# Minibinder design against a Haloferacales KEOPS Pcc1-like subunit

The target is a Pcc1-like subunit of the KEOPS complex from Haloferacales, or possibly one domain of it.

Target sequence: MAVHPCHRATDVALRLAVPRDAAGDLHAGIRATIAGRDGVDVETVDVVALRPRLNDLTVTVDASIRLAPGVEVDDLSETVGIHEARPR

Starting binder: NNSEKEFLERIIDKAIKKTPNPDAKLFMKLGKEDALENDESRLFMLNFLVEIGEKEGILSKEEIEKLKKLAEIQIKKVLEKMKQ

Here is the predicted structure of the unmutated complex.
């Protein structure tokens, strides 16, 4: 709701699986996937690459996010739909 | 075959130019090469082009019908590969 001043800004590279129907609504689908975990706010998303697959859409993004205290970038790969997460 | 690939490439380029939806434009730009070379990606793109071609009115009826025929062929090709 409000901006969280104790959250830290972090730039990340992510590889995601988003639903097929996000092809016409990429940014909304991507933001929903990244923010599926508590403690993560998405500031910006830059879609770098994508691969349409039979059952989903694999997307590579560069994102600027804010992380709550105790949330690490490595923890993001435990989120449903996030296959890889690394600092940039 | 090359004539179907050339048709698909031309239709993707046309749809990129004509679509008013910036996320659809981005999807097609980034997915174009895979759609030309990979069977699953091609099927995805064919179905997507039929959908937006009809919904947005950006492709001719003849183009949409040809896309539908290509999608039917592509479904069989994808299913055949899954039997291995």
């Amino acid at each position: 709701m409000a901006v969280h001043p104790c959250h830290r800004a972090t730039d990340v590279a992510l590889r995601l699986a988003v639903p097929r129907d996000a092809a016409g609504d990429l940014h909304a689908g991507i933001r929903a996937t990244i923010a599926g975990r508590d403690g993560v706010d998405v500031e910006t998303v830059d879609v770098v690459a994508l691969r349409p697959r039979l059952n989903d859409l694999t997307v590579t993004v560069d994102a600027s996010i804010r992380l709550a205290p105790g949330v690490e970038v490595d923890d993001l790969s435990e989120t449903v739909g996030i296959h890889e997460a690394r600092p940039r | 075959n090359n004539s179907e690939k050339e048709f698909l490439e031309r239709i993707i380029d046309k749809a990129i130019k004509k679509t008013p939806n910036p996320d659809a434009k981005l999807f097609m730009k980034l997915g174009k090469e895979d759609a030309l070379e990979n069977d699953e990606s091609r099927l995805f793109m064919l179905n997507f082009l039929v959908e937006i071609g009809e919904k947005e009115g950006i492709l001719s009826k003849e183009e949409i019908e040809k896309l539908k025929k290509l999608a039917e062929i592509q479904i069989k090709k994808v299913l055949e590969k899954m039997k291995q």

Nothing here is measured: all structures and effects on binding are a model's predictions.

## 1. D23V+F44Y

The binder mutations D23V+F44Y rank far worse than the starting design. In helix 2, D23 hydrogen-bonds to the backbone of target L26 and H27, and to H27 itself, which valine's side chain cannot do. Y44 adds a hydroxyl where F44, in helix 3, lies against target R20, A23 and P52. The model cannot place this design reliably, and either mutation could be responsible.

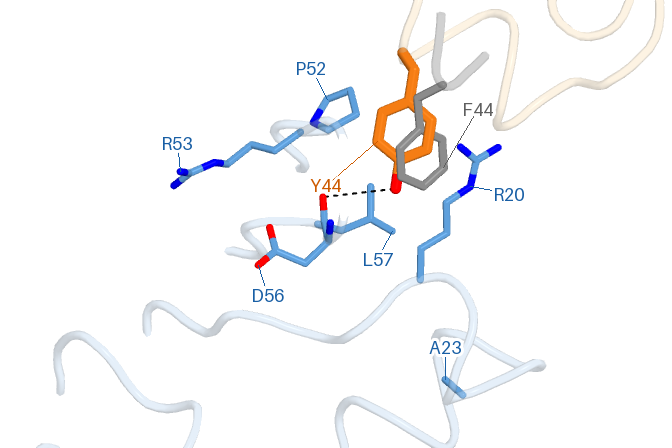
F44Y by target R20, A23 and P52, with the old side chain gray, the new one orange and target residues blue. These views use one predicted model apiece and draw its polar contacts as dashes; only those that persist from model to model count as bonds in the text.

## 2. D23E+N47S

D23E+N47S is a much poorer predicted binder than the start. Binder N47 only grazes target R20, so suspicion falls on D23E, although no dependable pose is available to check. Glutamate keeps the charge, but its extra carbon may carry it past the backbone groups that aspartate reaches.

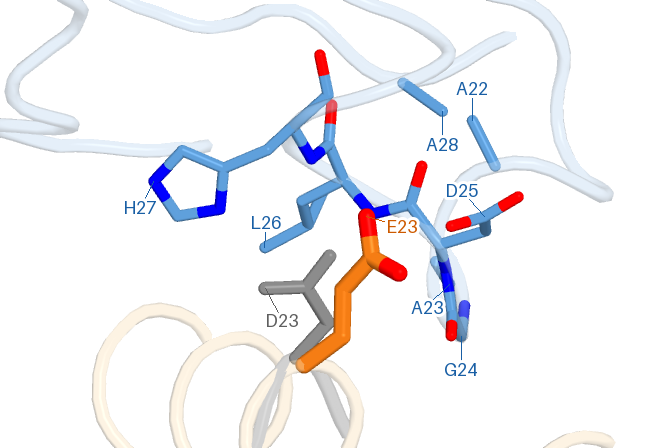
D23E overlaid on the earlier pose, near target D25, L26 and H27.

## 3. D23A+M82G

By the model, D23A+M82G is far less likely to bind, and its position on the target is uncertain. Alanine removes a like-charge pairing with target D25, but also the side chain's hydrogen bonds. Glycine strips away the helix 4 methionine that rests on target L54.

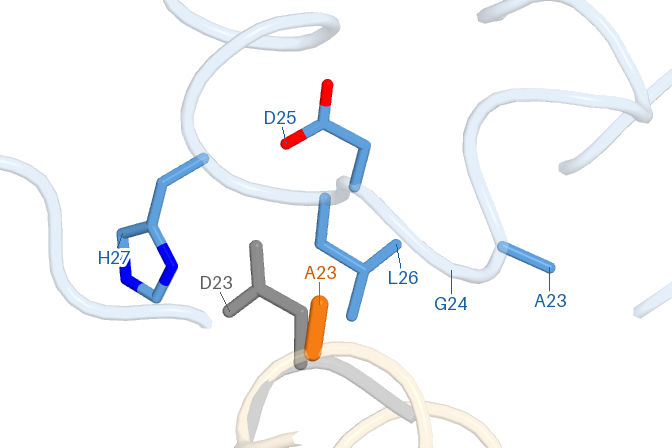
D23A overlaid on the earlier pose, beside target D25, L26 and H27.

## 4. S41A+L43Y

S41A+L43Y ranks better than the start and becomes the running best. Binder A41 gives up serine's hydrogen bond to the backbone of target P52 but still sits against that proline. Y43 lies on target L54, which leucine hardly reached. Broader cover of this hydrophobic loop residue could explain the gain, as could alanine's preference for helices; the mutations are not tested separately.

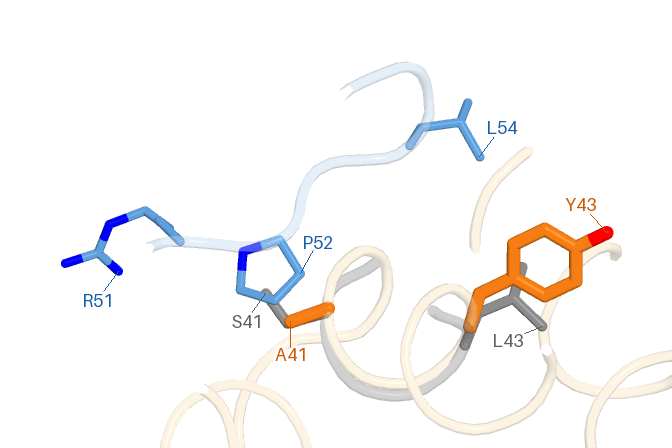
S41A+L43Y with target R51, P52 and L54.

## 5. F27M+F48I

F27M+F48I scores far below the running best, with no trustworthy pose. Binder F27 nestles among target A23, L50, P52 and L57, while F48 covers target A23 and G24. Both replacements are hydrophobic, so the loss suggests that ring size and shape matter at one or both sites.

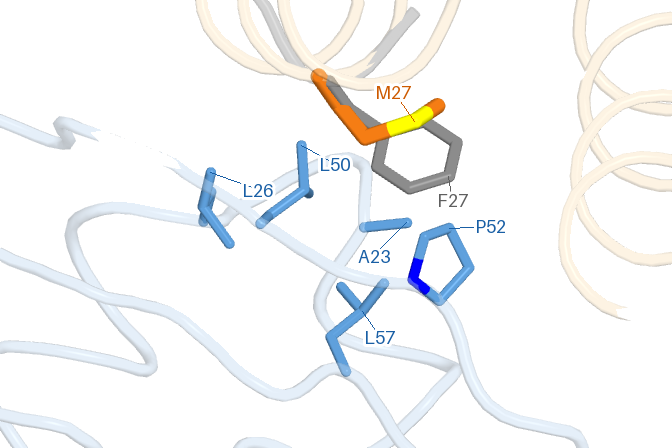
F27M among target A23, L26, L50, P52 and L57.

## 6. F27Y+Y43E

F27Y+Y43E is predicted to destabilize the complex severely. Binder Y27 keeps target A23 and L50 but loses P52 and L57, perhaps because its hydroxyl fits poorly in a nonpolar patch. E43 trades contact with target L54 for a salt bridge to R20, and binder E40 lets go of L54 too. The new ion pair apparently cannot make up for these losses.

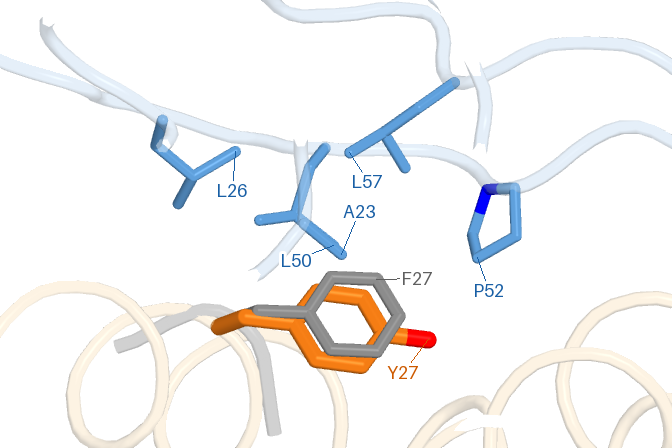
F27Y with target A23, L26, L50, P52 and L57.

## 7. N21Q+D23Y

With N21Q+D23Y, the design ranks far worse and has no reliable placement. Binder N21, in a loop, hydrogen-bonds to the backbone of target G24, next to the groups D23 engages. A longer amide and a bulky ring may both be poor fits for this close approach to the main chain.

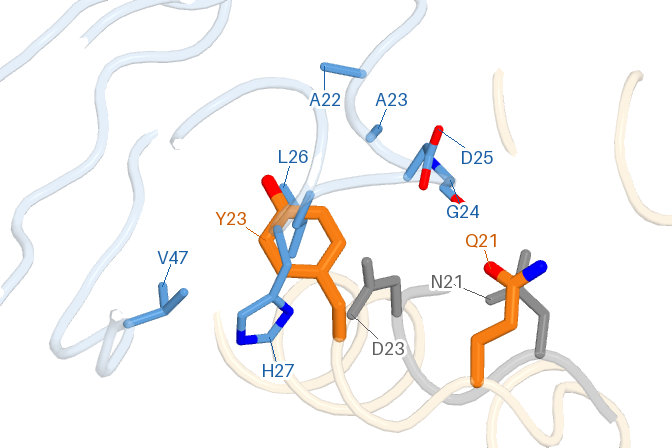
N21Q+D23Y overlaid on the earlier pose, near target G24, D25, L26 and H27.

## 8. N21T+F48V

The model finds N21T+F48V much less likely to bind. Binder T21 merely brushes target G24, without the hydrogen bond, and V48 reaches A23 but not G24. Glycine has no side chain, so covering it probably takes something large from the binder. Elsewhere, binder D34 loses its salt bridge to target R51, E40 its packing on L54, and F44 its contact with A23.

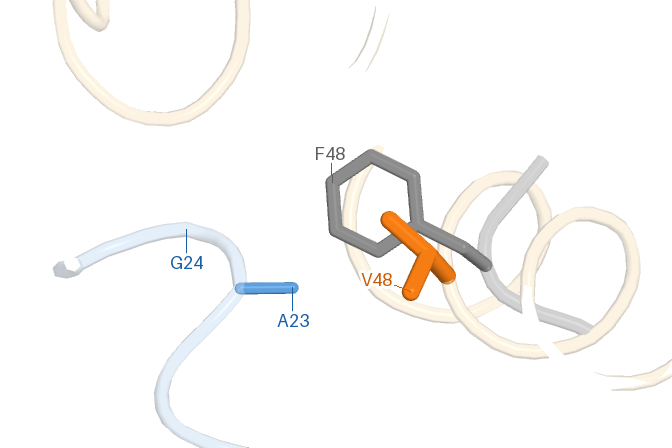
F48V opposite target A23 and G24.

## 9. D23P+F48L

D23P+F48L scores far below the running best, and the model settles on no convincing pose. Proline lacks the carboxylate that binder D23 offers target L26 and H27. Leucine is smaller than F48 and lacks its flat face for target A23 and G24.

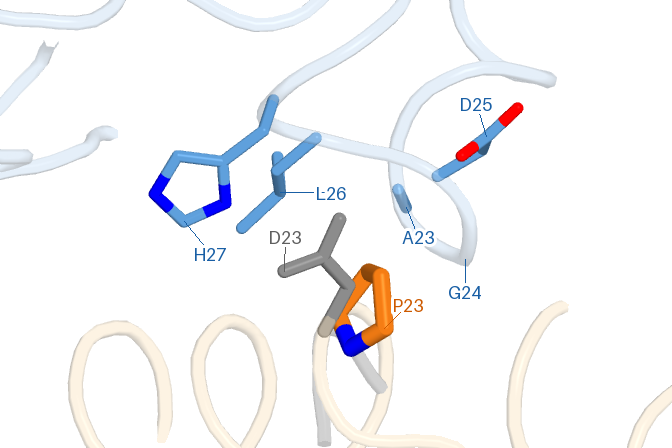
D23P overlaid on the earlier pose, by target G24, D25, L26 and H27.

## 10. D23L+F27P

D23L+F27P gives a far poorer predicted binder, without a dependable pose. Leucine is close to aspartate in shape, but its side chain cannot hydrogen-bond. Proline removes the ring that contacts target L50 and L57, and may also distort binder helix 2.

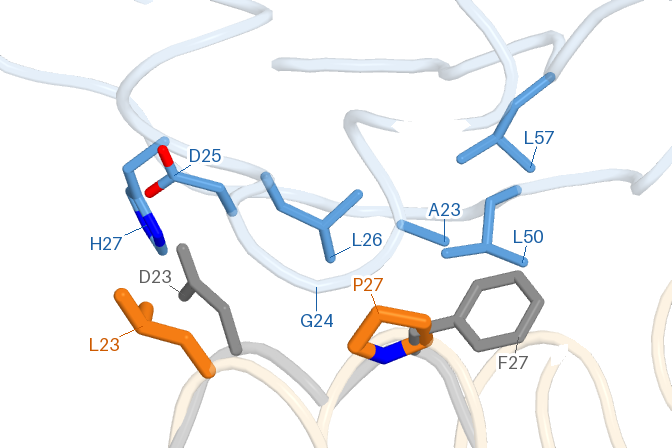
D23L+F27P overlaid on the earlier pose, with target L26, H27, L50 and L57.

## 11. L30F+E40L

L30F+E40L ranks far worse, leaving the binder's placement uncertain. Binder L30 fits against target strand residues V47 and L50, where phenylalanine may be too bulky. E40 lies along target R53 and L54 and hydrogen-bonds to the L54 backbone, a polar role that leucine's side chain cannot fill.

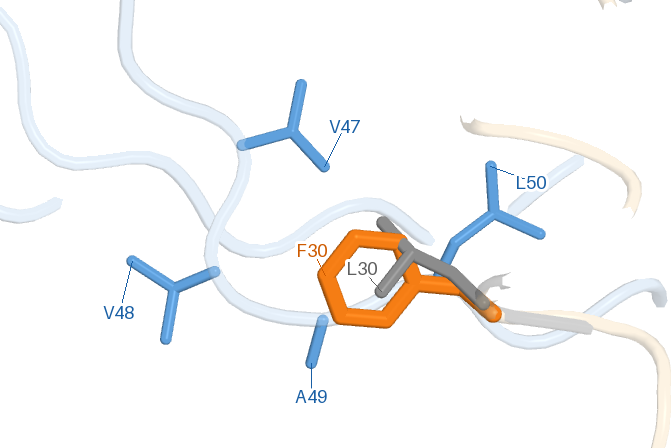
L30F against target V47, V48, A49 and L50.

## 12. D34P+E62K

D34P+E62K scores about level with the running best and is not kept. Binder P34 gives up the salt bridge to target R51 and only skims L50 and P52. Position 62, in helix 4, has no lasting target contact with either side chain. The salt bridge therefore looks dispensable, unless E62K offsets its loss indirectly.

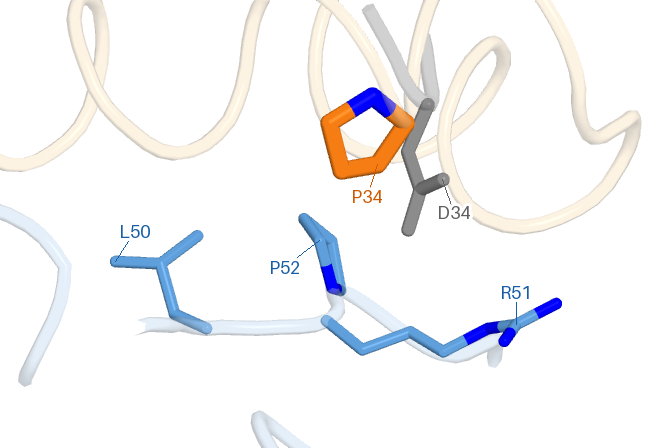
D34P near target L50, R51 and P52.

## 13. D34Y+A41Y

D34Y+A41Y is predicted to destabilize the complex greatly, and no reliable pose emerges. Since design 12 tolerates losing the salt bridge to target R51, added bulk is the likelier cause. Binder A41 already touches target P52, leaving little apparent room for tyrosine, though Y34 could also interfere.

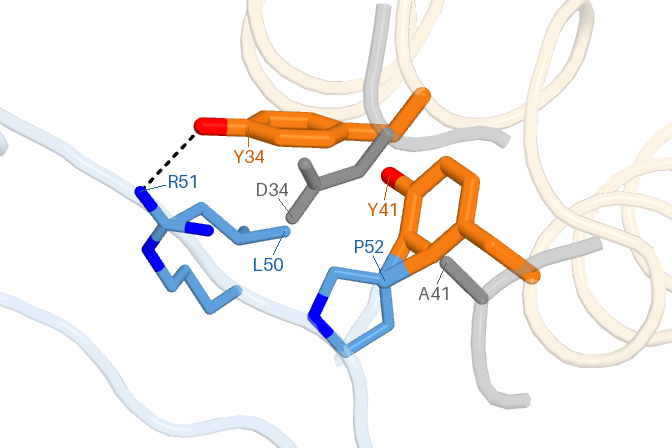
D34Y+A41Y around target L50, R51 and P52.

## 14. L26I+L30I

By the model, L26I+L30I is far less likely to bind and cannot be placed with confidence. Binder L26 meets target L26 and V47, and binder L30 meets target V47 and L50. Isoleucine is just as large but branches nearer the backbone, which may spoil the fit or weaken helix 2.

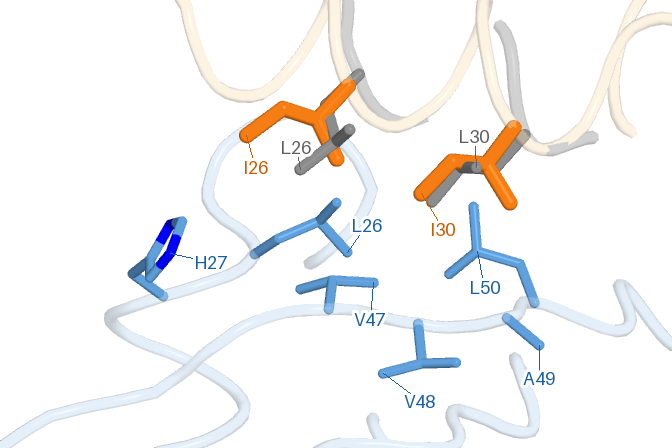
L26I+L30I facing target L26, V47 and L50.

## 15. N38E+V50A

N38E+V50A is a better predicted binder and becomes the running best, retaining S41A+L43Y. Neither binder position 38, in a loop, nor 50, in helix 3, touches the target consistently before or after. Contacts do not explain the gain; an effect on the binder's own fold is possible.

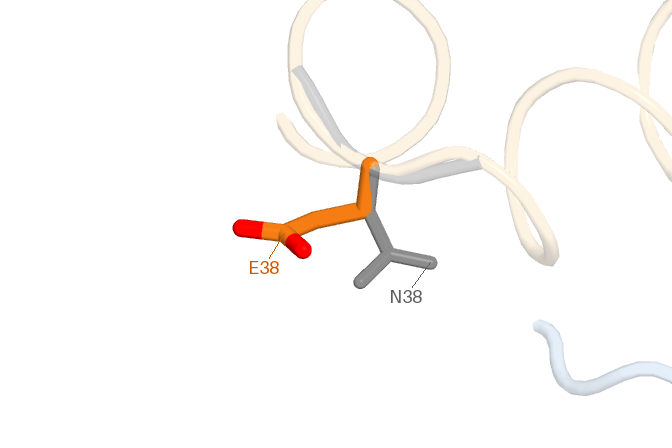
N38E, with no target residue close enough to be drawn.

## 16. D23Q+F27M

D23Q+F27M ranks far worse than the new running best, with no credible pose. Glutamine can hydrogen-bond, but it is longer than binder D23 and uncharged, so it may engage target L26 and H27 poorly. Methionine again replaces the rigid F27 ring with a flexible chain.

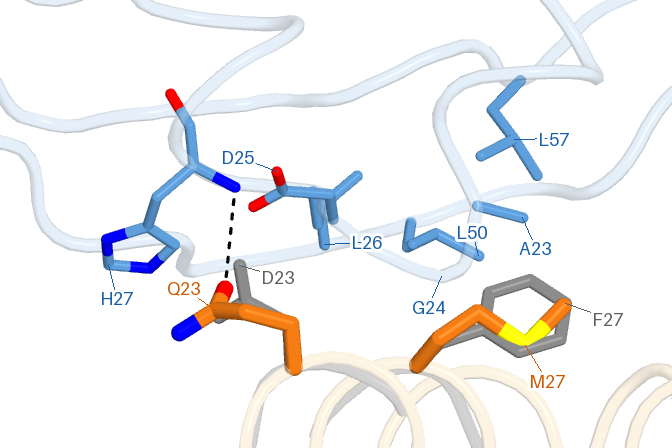
D23Q+F27M overlaid on the earlier pose, with target L26, H27, L50 and L57.

## 17. N21Q+A41V

N21Q+A41V scores far below the running best. Binder Q21 loses the hydrogen bond to target G24 and makes only glancing contact. V41 still rests on target P52, but binder L30 comes away from target V47. The longer amide may be misaligned, or valine's bulk may nudge the binder outward.

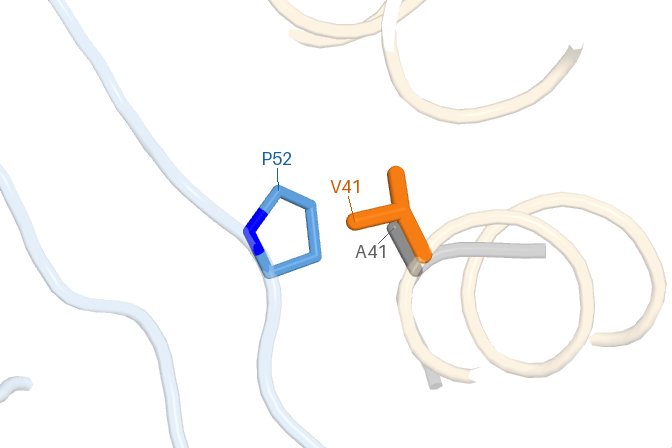
A41V beside target P52.

## 18. F27H+Y43F

F27H+Y43F is a much poorer predicted binder, and its pose is unresolved. Histidine puts a smaller, polar ring against target A23, L50, P52 and L57. F43 could in principle still cover target L54, making F27H the likelier cause, though it is not tested alone.

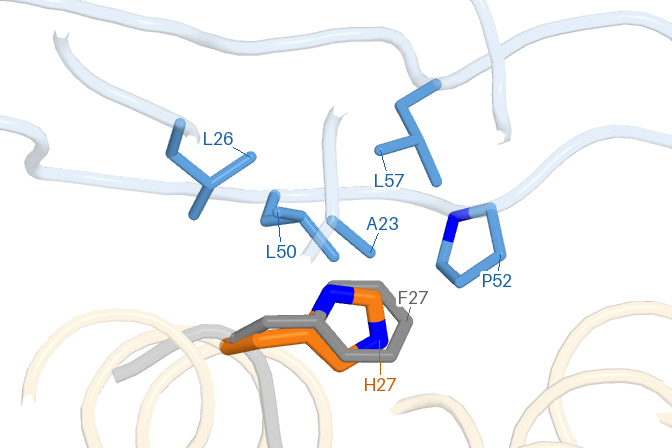
F27H among target A23, L26, L50, P52 and L57.

## Final design

The best design overall is design 15, carrying N38E+S41A+L43Y+V50A. It ranks far better than the start, and the model is confident in its interface.

Final binder: NNSEKEFLERIIDKAIKKTPNPDAKLFMKLGKEDALEEDEARYFMLNFLAEIGEKEGILSKEEIEKLKKLAEIQIKKVLEKMKQ

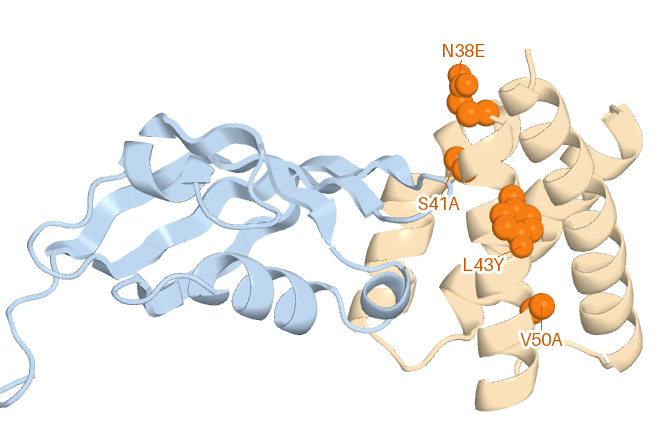
The final complex, with the target pale blue, the binder pale orange and side chains that differ from the start as orange spheres.

## What the target wants

Every mutation comes paired with another, so these preferences are inferred from patterns.

Opposite target G24 to H27, the predictions favor short hydrogen-bonding side chains: asparagine at binder 21 and aspartate at 23, despite the nearby target D25. Every design replacing either ranks far worse.

For the nonpolar surface running from target A23 and G24 to V47, L50, P52 and L57, they favor keeping phenylalanine at binder 27, 44 and 48 and leucine at 26 and 30. Even conservative swaps here accompany large losses.

At the target's P52 to L54 segment, they favor a small residue at binder 41, tyrosine at 43 and glutamate at 40 for its backbone hydrogen bond, with V78 also covering L54. Salt bridges to target R20 or R51 appear less valuable.

The changes to avoid are those that lengthen or remove the short polar side chains, reshape the hydrophobic contacts, or add bulk against target P52.